The target is a BRCT domain-containing protein from a Euryarchaeota archaeon.

Target sequence: MTHQASVRRARTQRTTRLTGFVVTWDVNSRDRAQSGRVRRFVYGDKTHVDGKLYTYPGFVHREGVRYLGQSVLFVTKGHLEALCGFLRSNGLVPVVTEAWLGRILRL

Starting nanobody, numbered sequentially along the chain: QLQLVESGGGLVQAGGSLRLSCTASGSADRMGWFRQGPGKEREFVAVIIVVDGYTYYVDSVKGRFTISRDNAKNTLYLQMNSLKSEDTAVYYCAAKDFSYGSKFYWGKGTRVTVSS

The two are predicted to dock like this:
């Protein structure tokens, strides 16, 4: 009885999920202003105020966004237009692929 | 080079509301509010990411304060509701520009006093 209940719960949790998009782009490494804007938007920023460090969250810290690699994010539908709009406003061309993510395994 | 001018501070009773404004002279990557209470260090209150309007708040003001921005007027707002005596402070508008180093700019501040 306990074994079947555990299996059911695990299946239910894993079937509800991470449909979205993989978004990739290429940064021009020679454009330092563009690189800085993209870094701050994606990863966040740091500001010193009166000797205290404030860390501001980036796009990757929003619910429904997952970092997959440099210039590669997975986003749910609610985040797609914000990310692509940001990238295009900075002269970048996002490549968008429909995707889903399965369960995270600790290997 | 980026100039920030706050207004809207004043005296208000506890439980009351007040709306602060900050007009920027140019474009910013993000804009926000800090405050400094009597005898305290300046602390973060709220920030808005200009490109998509995403907001972030310090826990003590969540649900009571709302940061917003009018893009056409280049004006930042802080709507402060359910004010408490601990909200008494000089409120500073802050902004970071689009440069690679992302320069940080301050306004001169506007005083908010919450009476009990």

Every structure and outcome here is a computed prediction, untested by experiment.

## Mutant 1: Y54I

The binder's Tyr54 rests against the target's Arg62. Can isoleucine stand in for the ring?

Result: The modelled interaction gets much weaker, and the starting design remains the parent sequence. No reliable binding arrangement emerges, so there are no new contacts to explain why.

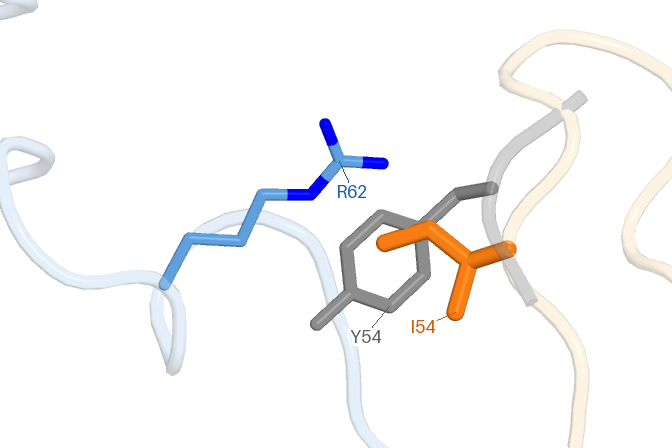
Y54I beside target Arg62, with the old side chain gray, the new one orange and the target blue. Each close-up shows one of several predicted models, with close polar atoms joined by dashes; a bond that most other predictions lack is treated as absent in the text.

## Mutant 2: S102W

The binder's Ser102 touches and hydrogen-bonds to target Arg40. What does a bulky tryptophan do here?

Result: Predicted strength is about the same, and serine stays. Trp102 contacts target Arg40 and Asp45, hydrogen-bonding to the latter. Binder Phe98 gains packing while binder Asp29 loses its salt bridge to Arg40, so the changes may cancel.

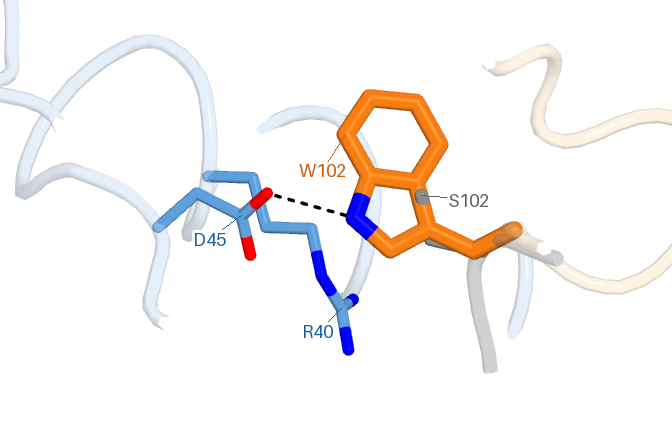
S102W with target Arg40 and Asp45.

## Mutant 3: D52L

The binder's Asp52 lies against target Phe41 and forms a salt bridge with target Arg62. How does leucine, similar in shape but uncharged, compare?

Result: The modelled interaction becomes far weaker, so aspartate stays. The binder cannot be placed with confidence, possibly because the charge pair is gone.

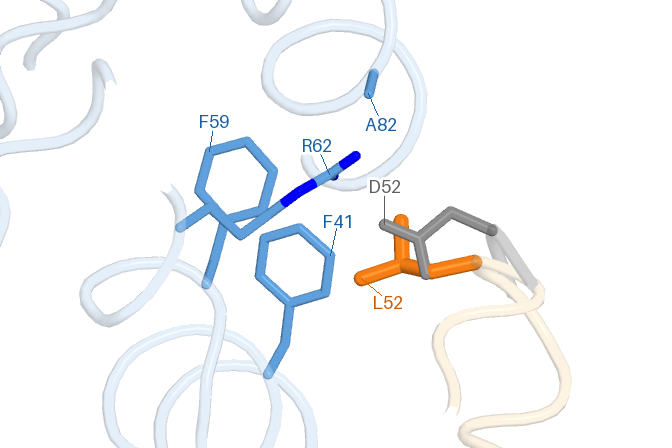
D52L among target Phe41, Phe59, Arg62 and Ala82.

## Mutant 4: V51F

The binder's Val51 touches target Phe41 and Phe86. What happens with phenylalanine in its place?

Result: The modelled interaction gets stronger, and V51F joins the parent sequence. Phe51 keeps both aromatic neighbours and also reaches target Gly85, probably covering this nonpolar helical patch more fully.

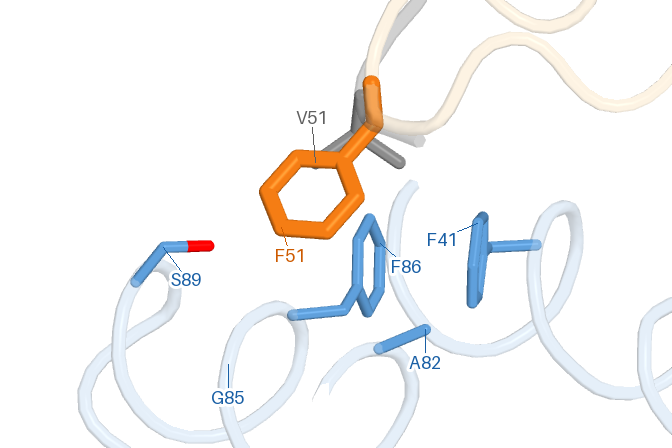
V51F among target Phe41, Ala82, Gly85, Phe86 and Ser89.

## Mutant 5: I49Y

The binder's Ile49 also leans on target Phe41. Does an aromatic ring suit this position?

Result: The predicted interaction is much weaker, and isoleucine stays. Tyr49 still touches Phe41 and hydrogen-bonds to the backbone of target Pro57 and Gly58. Other contacts appear too, but binder Arg42 loses its salt bridge to target Asp50, and binder Lys96 its hydrogen bond to target Thr47. The larger side chain may shift the whole binder.

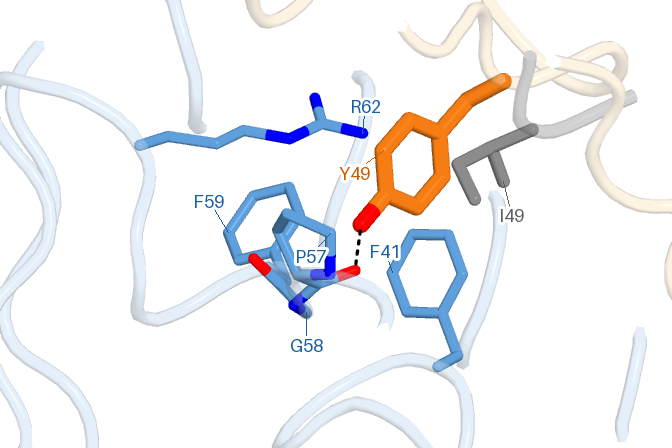
I49Y near target Phe41, Pro57 and Gly58.

## Mutant 6: Y54V

Can a small valine take over binder Tyr54's contact with target Arg62?

Result: The modelled interaction holds roughly steady, and the replacement is not kept. Val54 still meets Arg62. A backbone hydrogen bond gained at binder Ser99 may offset one lost at binder Arg42.

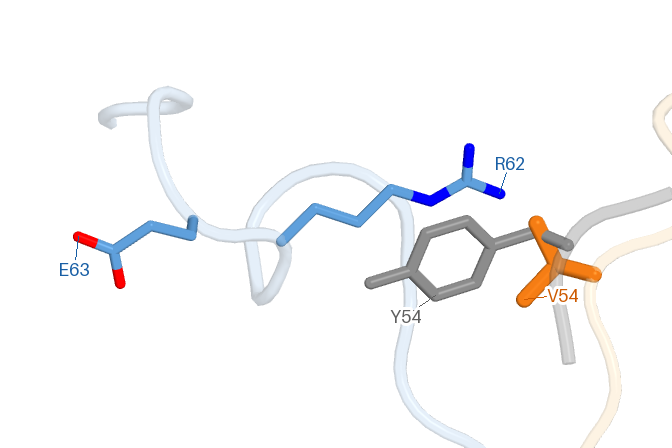
Y54V with target Arg62 and Glu63.

## Mutant 7: Y54D

Binder Tyr54's partner, target Arg62, is positively charged. What if a negative aspartate faces it?

Result: A far weaker modelled interaction leaves the parent sequence unchanged. No dependable pose is found, suggesting that opposite charge alone cannot replace the packing.

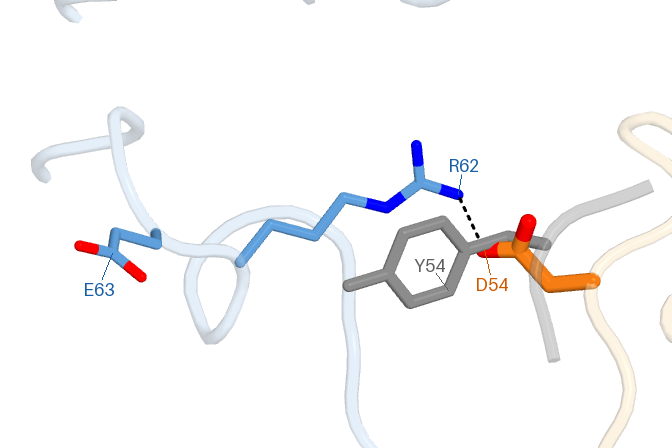
Y54D with target Arg62 and Glu63.

## Mutant 8: Y56L

The binder's Tyr56 sits against target Pro57 and hydrogen-bonds to its backbone. How does leucine fare?

Result: Predicted strength hardly moves, and tyrosine stays. Leu56 keeps the proline contact without the hydrogen bond, which suggests that bond contributes little.

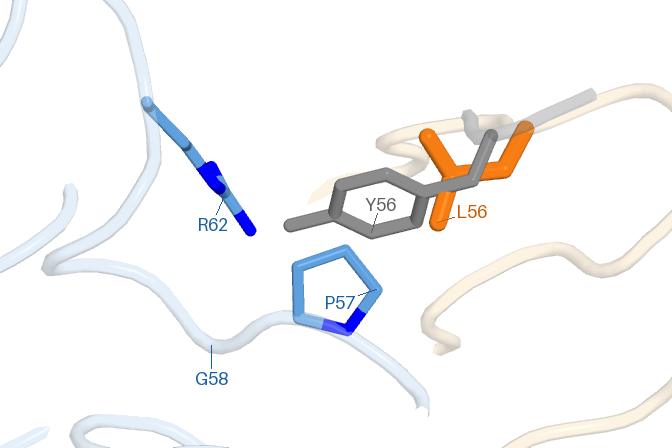
Y56L near target Pro57, Gly58 and Arg62.

## Mutant 9: Y54K

What if a flexible, positive lysine replaces binder Tyr54 against target Arg62?

Result: The modelled interaction weakens sharply, and lysine is dropped. The binder's placement is uncertain. Repulsion from Arg62 may contribute, though charge cannot explain the setbacks with isoleucine and aspartate.

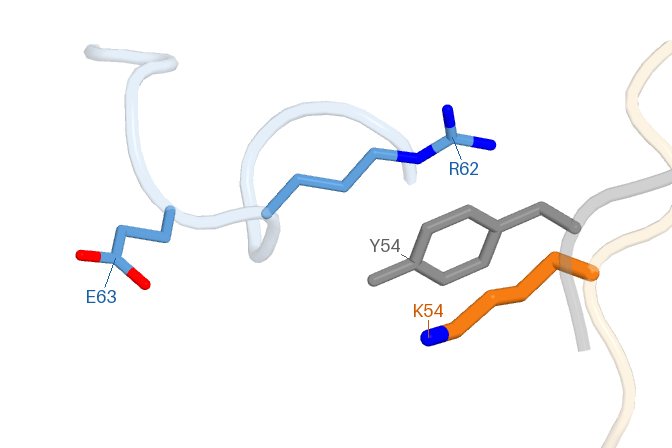
Y54K with target Arg62 and Glu63.

## Mutant 10: D52I

Binder Asp52 touches target Phe41 and pairs with target Arg62. With Phe51 now next door in the binder, does isoleucine fit?

Result: The predicted interaction gets much weaker, so Asp52 remains. As with leucine, no trustworthy pose emerges, which points to a need for the salt bridge.

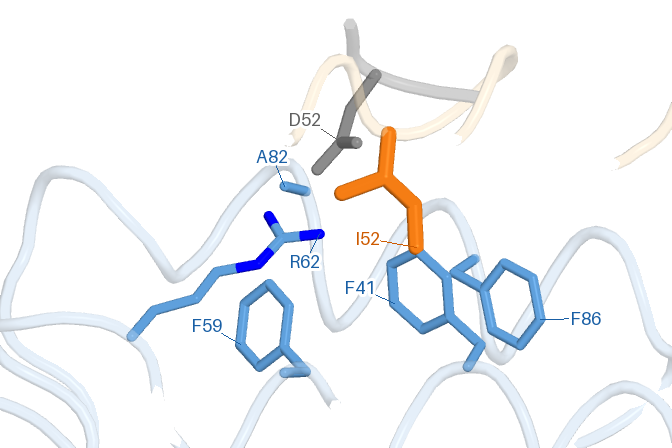
D52I laid onto the earlier design's pose, near target Phe41, Arg62 and Phe86.

## Mutant 11: F104Y

The binder's Phe104 rests on target Thr47. What difference does adding a hydroxyl make?

Result: The modelled interaction strengthens, making V51F/F104Y the parent sequence. Tyr104 keeps the Thr47 contact and also touches and hydrogen-bonds to target Tyr56. Adding a polar link while preserving the ring probably helps, though nearby contacts shift too.

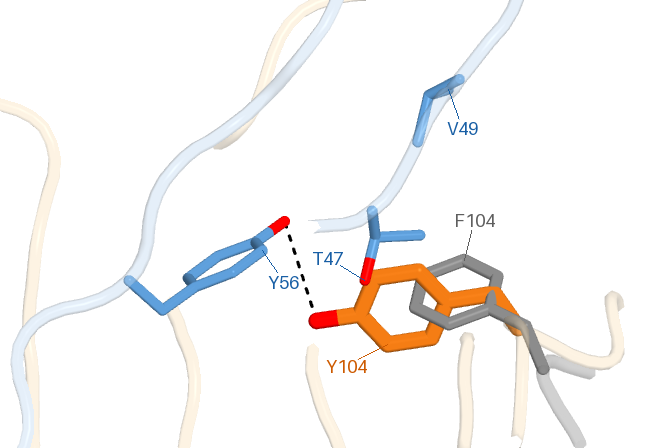
F104Y with target Thr47, Val49 and Tyr56.

## Mutant 12: Y54V

Binder Tyr54 still lies against target Arg62. How does valine behave in this new parent sequence?

Result: This time the modelled interaction gets weaker, and tyrosine stays. Val54 only grazes Arg62, binder Ile49 loses target Phe41, and binder Arg42 again loses its backbone hydrogen bond. Tolerance for valine seems to depend on the rest of the binder.

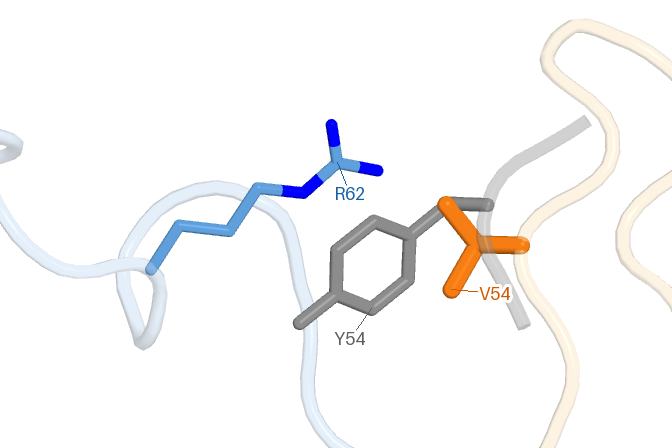
Y54V beside target Arg62.

## Mutant 13: Y54R

Arginine has a flat end that can stack. Can it take binder Tyr54's place on target Arg62?

Result: The predicted interaction is far weaker, and the parent sequence stands. No convincing complex forms in the model. As with lysine, like charges may add to the cost of losing the ring.

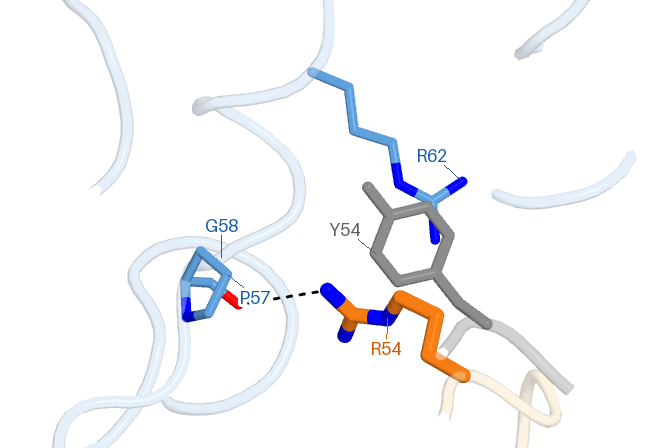
Y54R near target Pro57, Gly58 and Arg62.

## Mutant 14: V47F

The binder's Val47 only brushes target Tyr56. What comes of phenylalanine's longer reach?

Result: The modelled interaction is essentially unchanged, so valine stays. Phe47 does settle against that tyrosine, and the contacts do not explain why this brings no gain.

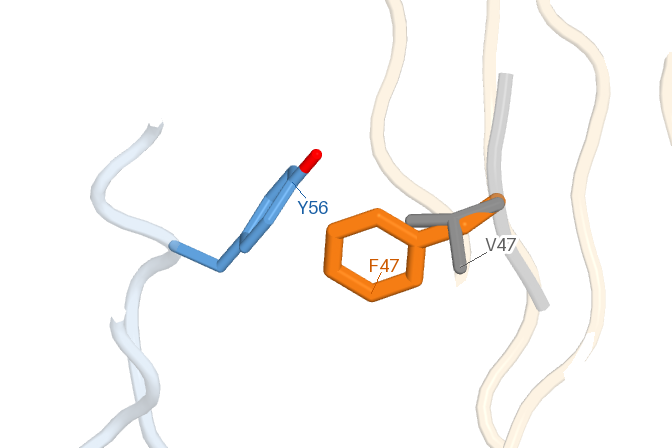
V47F beside target Tyr56.

## Mutant 15: Y54D

With F104Y in place, can aspartate substitute for binder Tyr54 against target Arg62?

Result: Again the modelled interaction gets much weaker, and tyrosine remains. The pose is unresolved, consistent with a short, charged side chain being a poor source of packing.

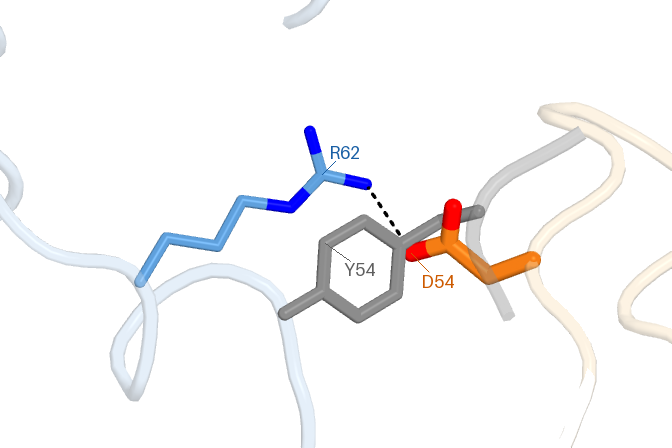
Y54D beside target Arg62.

## Mutant 16: R30M

The binder's Arg30 hydrogen-bonds to the backbone of target Arg40. What follows when neutral methionine replaces it?

Result: The modelled interaction gets stronger, and R30M is kept. Met30 lies against target Tyr56, while binder Asp29 switches its salt bridge from target Arg40 to Arg37. The likely benefits are nonpolar packing and less positive charge near these arginines.

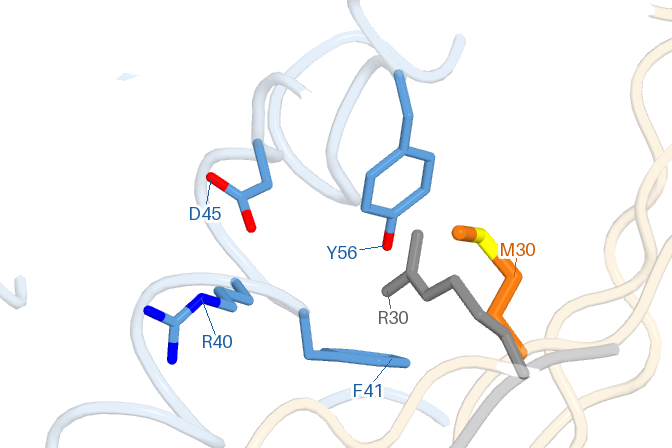
R30M among target Arg40, Phe41, Asp45 and Tyr56.

## What does this target want?

The best design is R30M/V51F/F104Y, with a confidently predicted interface and a modelled interaction much stronger than at the start.

Final sequence: QLQLVESGGGLVQAGGSLRLSCTASGSADMMGWFRQGPGKEREFVAVIIVFDGYTYYVDSVKGRFTISRDNAKNTLYLQMNSLKSEDTAVYYCAAKDFSYGSKYYWGKGTRVTVSS

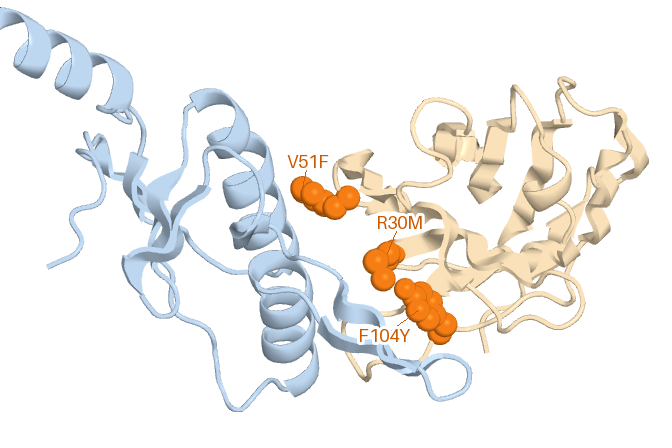
The final complex, with the target pale blue, the binder pale orange and the side chains changed by R30M/V51F/F104Y as orange spheres.

The predictions favor covering the target's aromatic surfaces, with phenylalanine at binder position 51 against target Phe41 and Phe86, and methionine at 30 against target Tyr56. They also prefer tyrosine at 104, which ends up on target Thr47 and Val49, although its hydrogen bond is absent from the final model.

Around target Arg62, they favor keeping binder Asp52 for its charge and binder Tyr54 for its packing. The binder's Asp29, Arg42 and Lys96 supply further salt bridges, and its Phe34, Phe44, Phe98 and Trp106 add aromatic contacts, but no mutant tests these positions.

In the binder, the predictions argue against aliphatic replacements at 52, tyrosine at 49, and isoleucine or either charge at 54, where valine is at best neutral. Extra bulk at 47 or 102 brings no predicted gain, so each new contact is best weighed against what changes across the rest of the interface.